Biochemist: The target is a predicted transcriptional regulator from Corynebacterium kutscheri, possibly just one domain of it: MRMYEDNDINNTLFNEEVVSAASEVFSMLADITRIKIILALSTHGELAVGTLAKVVNRRPPSVSQHLAKMRMLRIVLSRQEGTTVYYRLADEHASALVREALHQAEHTLIETSQIPGHHIGDQ

The starting binder is a nanobody, numbered sequentially along its chain: QVQLVESGGGLVQAGGSLRLSCAASGSILFIIAMGWYRQAPGKQRELVAAINSDGNTFYADSVKGRFTLSRDNAKNTVYLQMNSLKPEDTAVYYCNVIGSGGYWGQGTQVTVSS

A model of the two together, with the target as the first chain:
Amino acid sequence: MRMYEDNDINNTLFNEEVVSAASEVFSMLADITRIKIILALSTHGELAVGTLAKVVNRRPPSVSQHLAKMRMLRIVLSRQEGTTVYYRLADEHASALVREALHQAEHTLIETSQIPGHHIGDQ
Amino acid sequence: QVQLVESGGGLVQAGGSLRLSCAASGSILFIIAMGWYRQAPGKQRELVAAINSDGNTFYADSVKGRFTLSRDNAKNTVYLQMNSLKPEDTAVYYCNVIGSGGYWGQGTQVTVSS
């Protein structure tokens, strides 16, 4: 039992397919607009493209391009209702990764500030 | 890690066809999704077609029904078959991993004359 479980863990950690796919996920998340899209969907659940565009302050064609890429990587799911396409997060992984990245960024910015009372990220 | 090289562009009259190739330096089995982008002069680069490892596809509205993606894992190549070409399809075409960190090849020029 322990040997089988250890082998599964080692295969996961050093599986080149999984490592390569994880790199693609991180690269997808390395975009200001896509971070905002993930946060908006995490907060509001399911949103239409037009509403999402307003929330992230970008034009609908640009947001649609971002969502198409995110859907190809299975980060979001789409649902069509008439002429309107709605999007939601596929699961909680993308939002969890984004939250951890924001936490790390806030920590780094606070440390480089060194000014008492200067806080970023709590707003 | 995997390098991608575009080819197959050229000059073609409206209504014609071209097949673009995206050859990888290594296995494409590790790539979740690949796509073709295009950039016309003065315009932003846009995703025109993509295919993921599940076989799900995306086509921009401007190319639906005219462009077809296919993936040949044995040759580590993705193809874009472009039919019924229009002058507005004129652009430099790039292939890339959908999760790319921003590296782009030289692309392949497609010019469609009216």

Where do they meet?

Structural biologist: On helical stretches of the target from Glu16 to Met28 and Gln65 to Leu73, plus Arg74 in a loop. The nanobody's CDR1 lies against Glu17, Ala21, Glu24 and Leu73, and CDR2 covers Ala68, Arg71, Met72 and Arg74. CDR3 spans both stretches, while framework residues reach Gln65 and Lys69. Every structure and change in binding here is computed, and none is measured.

Biochemist: How does a round with I32L/T57P compare with the start, our current lead?

Structural biologist: It ranks far worse, with no reliable placement on the target. Binder Ile32 rested on target Ala21 and Leu73, its backbone hydrogen-bonding to Glu24, while Thr57's backbone bonded to Arg71. Leucine branches differently and proline constrains the backbone, so either could be responsible.

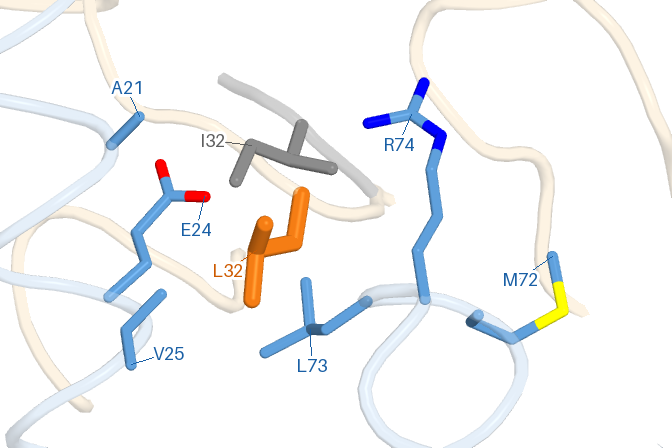
I32L overlaid on the earlier pose near Ala21, Glu24 and Leu73, with the old side chain gray, the new one orange and target residues blue. Only one of the repeated predictions is pictured each time, with dashes for its possible hydrogen bonds; only those that persist from model to model count as bonds in the text.

Biochemist: What about N52G, in CDR2?

Structural biologist: The calculation strongly disfavors it, and the pose becomes uncertain. Asn52 both lay against target Met72 and hydrogen-bonded to its backbone. Glycine has no side chain for either job.

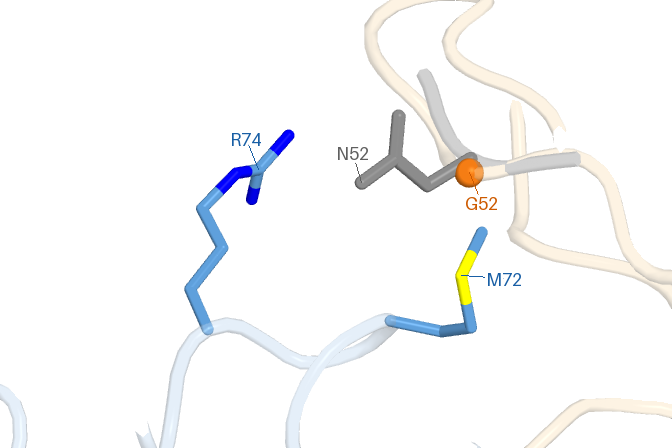
N52G overlaid on the earlier pose, beside Met72 and Arg74.

Biochemist: And D54R/G101A?

Structural biologist: That pair is much less likely to bind, by the model, which cannot place it convincingly. Binder Asp54 formed a salt bridge with target Arg74, whereas Gly101 only grazed Ser27. Arginine facing arginine could repel, though the swaps aren't separated.

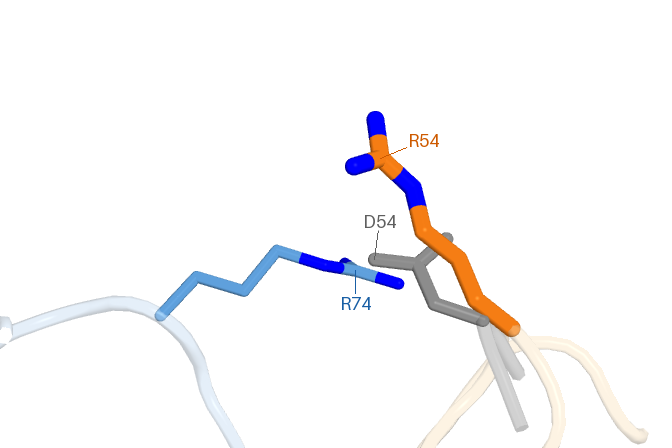
D54R overlaid on the earlier pose, beside Arg74.

Biochemist: What does S53E do?

Structural biologist: It ranks far worse and leaves the binding mode unresolved. Binder Ser53 hydrogen-bonded to target Arg74. Glutamate complements that charge, but may be too long for the space.

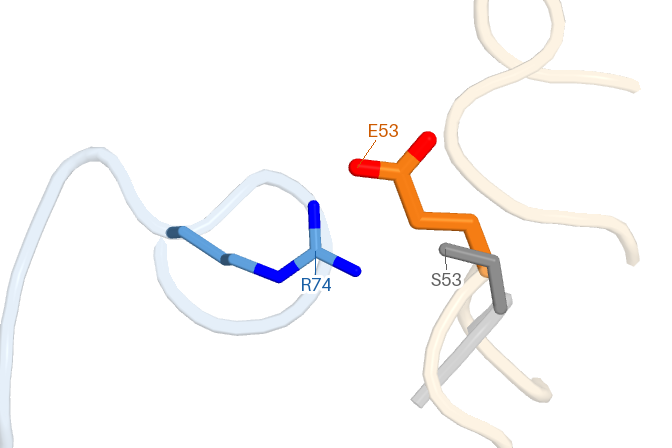
S53E overlaid on the earlier pose, beside Arg74.

Biochemist: How does N52T fare?

Structural biologist: It is computed to be highly unfavorable, with no dependable pose. Threonine is polar, but its shorter, branched side chain probably cannot reproduce asparagine's hydrogen bond to the backbone of target Met72.

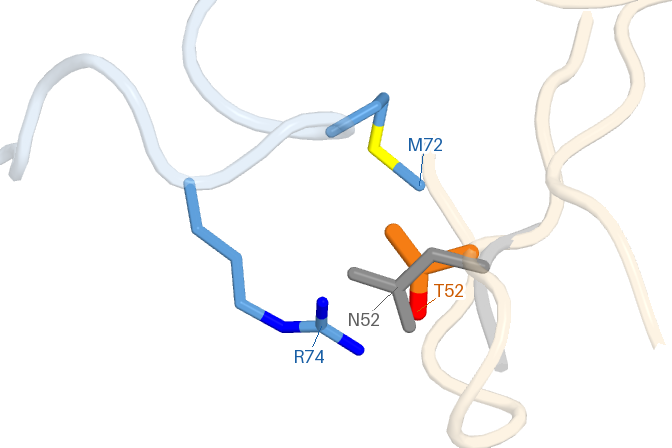
N52T overlaid on the earlier pose, beside Met72 and Arg74.

Biochemist: What happens with I32L/G101Y?

Structural biologist: The pair ranks far worse, and its docking is uncertain. Leucine may disturb Ile32's fit against target Ala21 and Leu73, or tyrosine may crowd the area near Ser27. Both variants carrying I32L do badly, but neither isolates it.

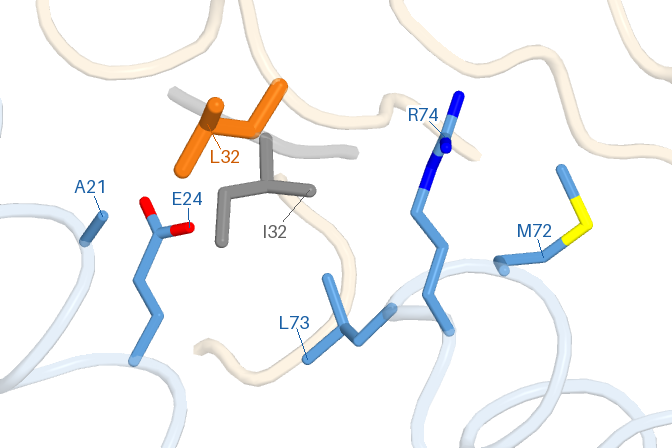
I32L near Ala21, Glu24 and Leu73.

Biochemist: And S53D/G99I?

Structural biologist: The calculation heavily disfavors them and settles on no clear complex. Ser53 hydrogen-bonded to target Arg74, and Gly99's backbone to Ser27. A carboxylate may fit poorly at 53, or isoleucine may distort CDR3.

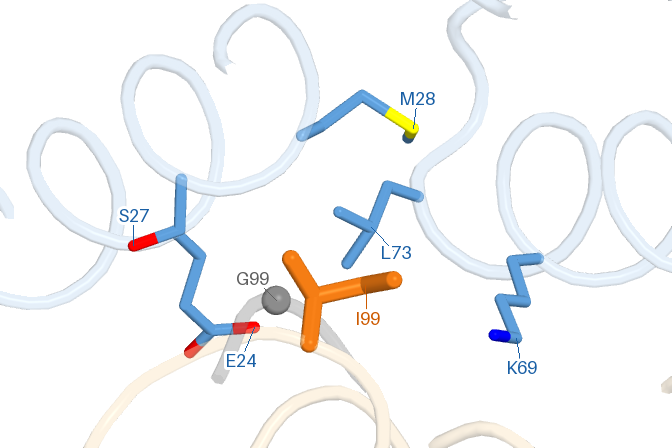
G99I near Glu24, Ser27 and Met28.

Biochemist: What about G101L alone?

Structural biologist: It ranks about the same, so the current lead stays. Leucine rests against target Ser27, which glycine hardly reached, without evident benefit. This position apparently has room, hinting that the partner swaps hurt the earlier pairs involving it.

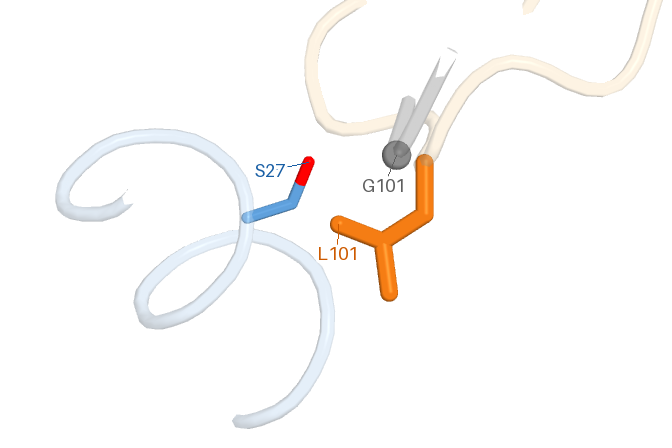
G101L beside Ser27.

Biochemist: What does a round with N56E give?

Structural biologist: It ranks better and becomes the current lead. Binder Asn56 only brushed target Met72, while glutamate forms a salt bridge with Arg71. The gain plausibly comes from adding negative charge near the target's arginines at a position that was contributing little.

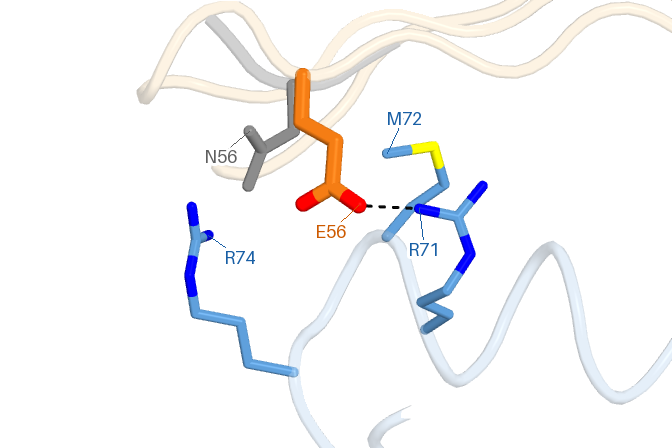
N56E near Arg71, Met72 and Arg74.

Biochemist: And I98V on top of that?

Structural biologist: The calculation favors it, so the current lead now carries N56E/I98V. In CDR3, valine sits against target Lys69 and Leu73 just as isoleucine did. The smaller hydrophobic side chain may fit more comfortably, but the contacts don't explain the gain.

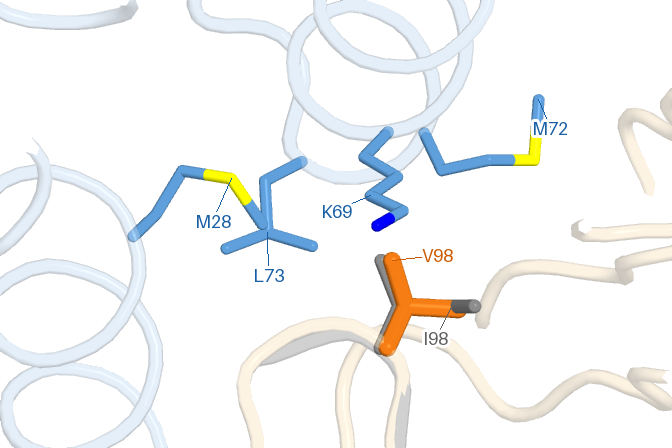
I98V among Met28, Lys69, Met72 and Leu73.

Biochemist: How about F58L, in CDR2?

Structural biologist: It is far less likely to bind, by the model. Leucine keeps phenylalanine's contacts with target Ala68 and Met72. However, the backbone hydrogen bonds from binder Leu47 to Gln65 and Thr57 to Arg71 disappear, as does Ala50's contact with Met72. The ring seems to position its neighbors.

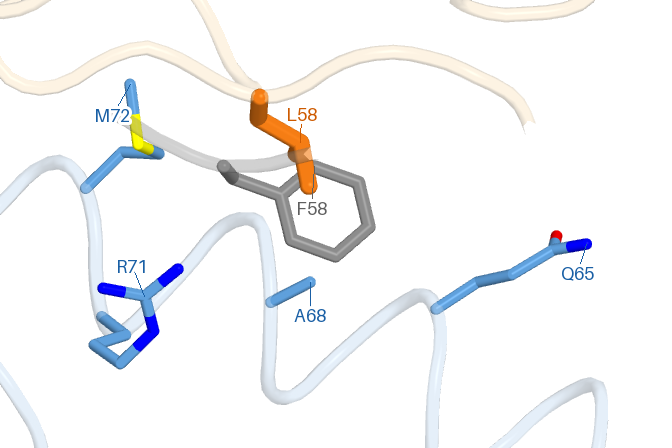
F58L near Gln65, Ala68, Arg71 and Met72.

Biochemist: And S100I?

Structural biologist: That swap ranks far worse, with no trustworthy pose. Binder Ser100 scarcely met target Ser27, so the contacts offer little explanation. A bulky, branched residue might change the shape of CDR3.

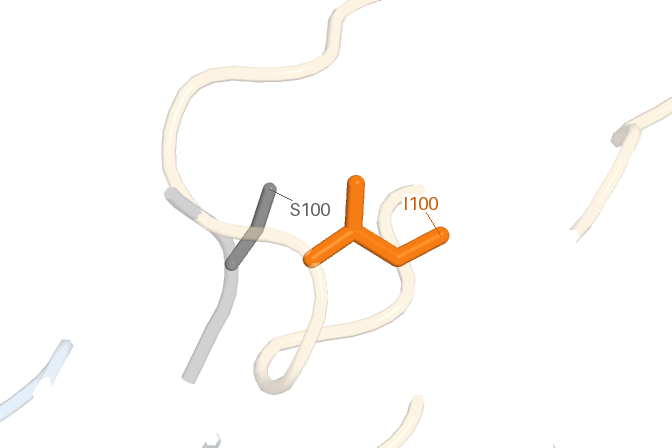
S100I overlaid on the earlier pose, with no target residue close enough to draw.

Biochemist: What comes of D54W/V97K?

Structural biologist: The pair is computed to be favorable and joins the current lead. Tryptophan gives up aspartate's salt bridge but still lies against target Arg74, and aromatic rings generally suit arginine. Lys97 rests on Glu24 as valine did, adding a complementary charge, though no salt bridge appears. Binder Phe58 loses contact with Met72. Neither swap can take the credit alone.

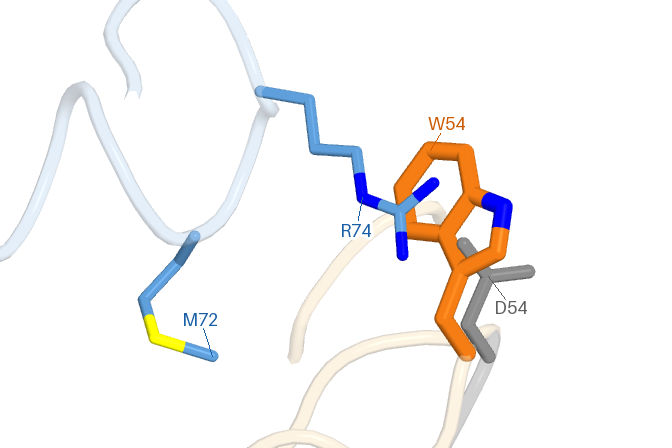
D54W beside Met72 and Arg74.

Biochemist: What about I32V, in CDR1?

Structural biologist: It ranks worse. Valine retains the contacts with target Ala21, Glu24 and Leu73, including the backbone hydrogen bond, but binder Val98 loses touch with Leu73. Shortening this side chain may loosen the shared packing there without adding anything.

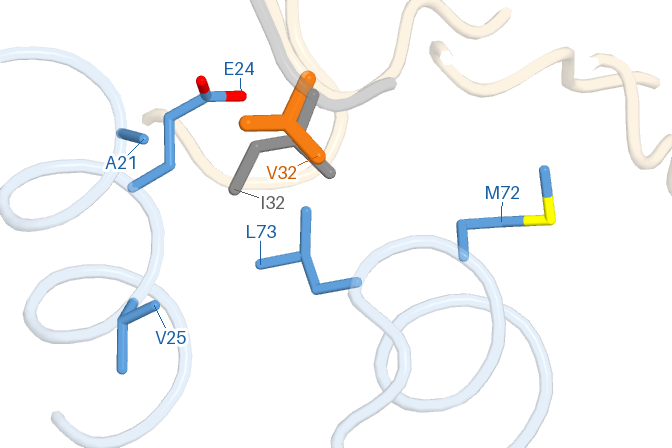
I32V near Ala21, Glu24 and Leu73.

Biochemist: How does F58G do?

Structural biologist: The calculation disfavors it by a wide margin, and its placement is doubtful. Glycine removes the ring that covered target Ala68, probably leaving a gap and a looser backbone.

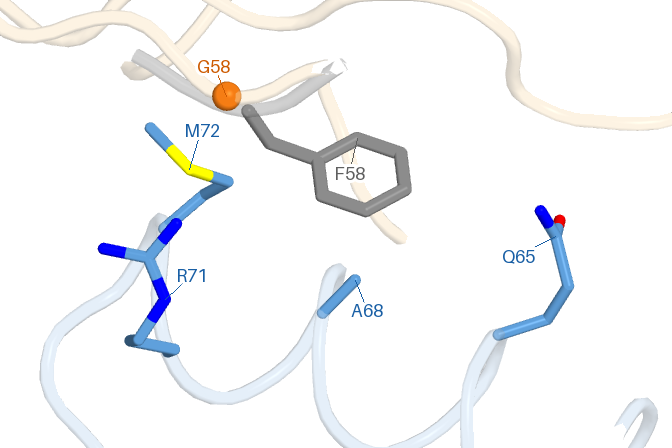
F58G overlaid on the earlier pose, near Ala68 and Met72.

Biochemist: And F58P?

Structural biologist: It ranks far worse, without a credible pose. Proline is unlikely to replace the ring against target Ala68, and may bend the backbone beside binder Thr57.

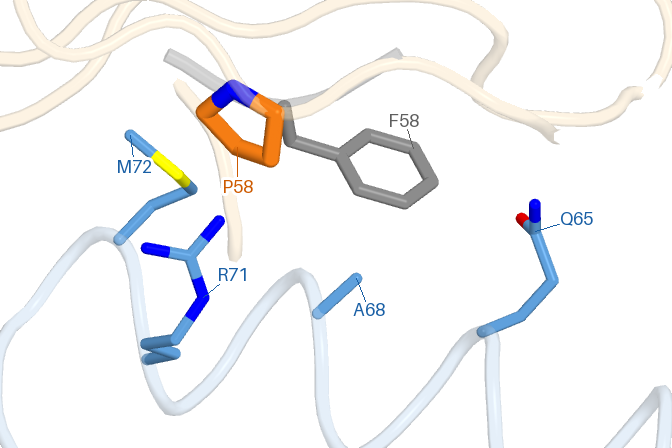
F58P overlaid on the earlier pose, near Ala68 and Arg71.

Biochemist: What does F58I give?

Structural biologist: It is less likely to bind, by the model, though the drop is milder. Isoleucine touches target Ala68 and Met72, and CDR3 gains hydrogen bonds to Ser27 and contact with Met28. But the Leu47 and Thr57 backbone bonds vanish, as with leucine, and binder Ala33 leaves Met72. Hydrophobicity alone seems insufficient at 58.

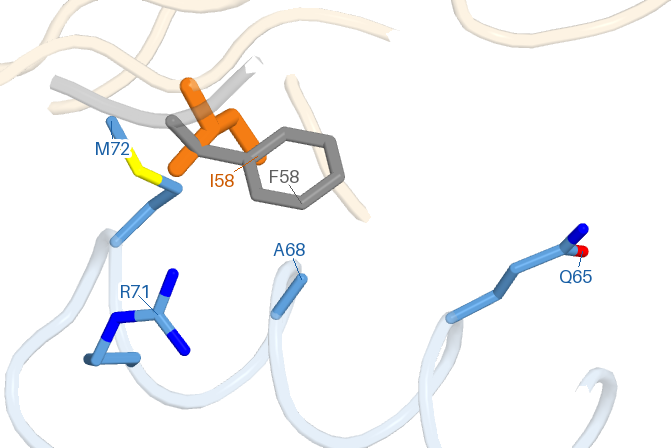
F58I near Gln65, Ala68, Arg71 and Met72.

Biochemist: And a round with F30Y/N52F?

Structural biologist: It is computed to be very unfavorable, and the complex is poorly defined. Binder Phe30 lay on target Glu17 and Ala21, with a backbone bond to Ser20. Tyrosine adds a hydroxyl there, while phenylalanine at 52 cannot make asparagine's hydrogen bond to Met72. Earlier results cast suspicion on N52F, without clearing F30Y.

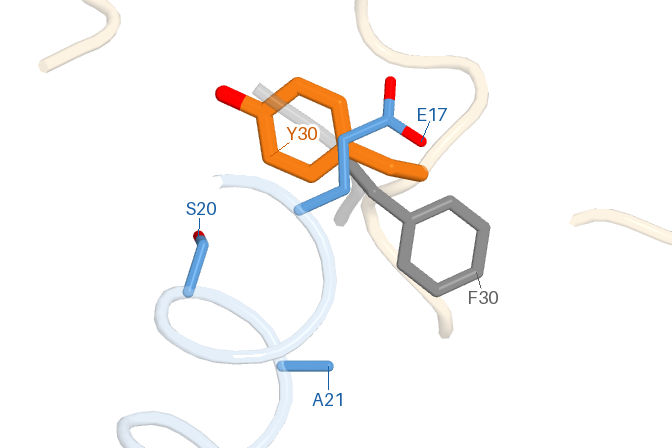
F30Y overlaid on the earlier pose, near Glu17, Ser20 and Ala21.

Biochemist: What about I32T/K97S?

Structural biologist: The ranking is essentially unchanged, and the current lead stands. Threonine loses packing against target Ala21 and Glu24, but keeps Leu73 and the backbone bond, and adds a hydrogen bond to Glu24. Ser97 largely withdraws from Glu24. These gains and losses may cancel.

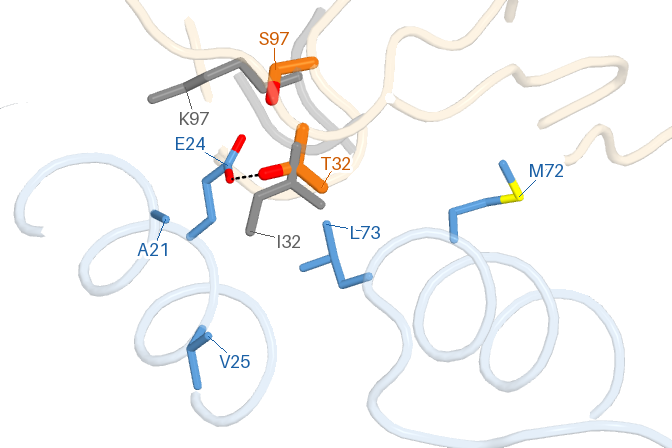
I32T/K97S near Ala21, Glu24 and Leu73.

Biochemist: Which design is best overall?

Structural biologist: The one carrying D54W/N56E/V97K/I98V: QVQLVESGGGLVQAGGSLRLSCAASGSILFIIAMGWYRQAPGKQRELVAAINSWGETFYADSVKGRFTLSRDNAKNTVYLQMNSLKPEDTAVYYCNKVGSGGYWGQGTQVTVSS

It ranks far better than the start, with a confidently predicted interface. In this model, binder Glu56 pairs with target Arg74 rather than Arg71.

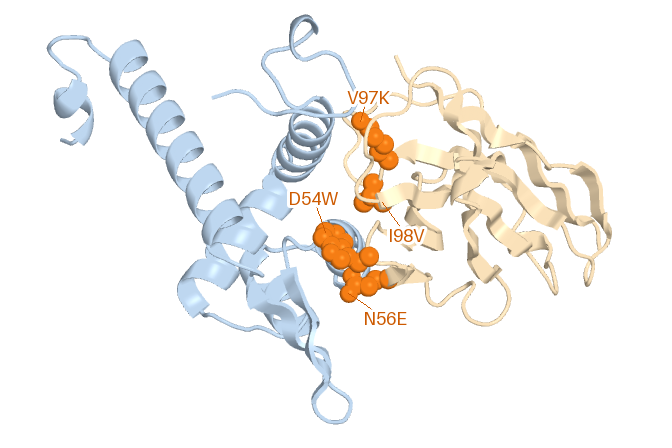
The final complex, with the target pale blue, the binder pale orange and side chains that differ from the start as orange spheres.

Biochemist: So what does this target want from a binder?

Structural biologist: The predictions favor close packing around target Met72 and Leu73, supported by hydrogen bonds. On the binder, that means asparagine at 52 for Met72's backbone, phenylalanine at 58 over Ala68, and compact valine at 98 against Lys69 and Leu73. Isoleucine suits 32, although threonine is tolerated alongside Ser97. The best design also keeps Phe30 against Glu17 and Ala21, and backbone bonds from Leu47, Thr57 and Gly99.

They also favor glutamate at 56 near the target's arginines and, as a pair, tryptophan at 54 against Arg74 with lysine at 97 against Glu24. They argue against replacing Asn52 or Phe58, shortening Ile32 to valine, or putting isoleucine at 100. Glutamate at 53 is also disfavored despite nearby Arg74, so a complementary charge seems to help only where it fits.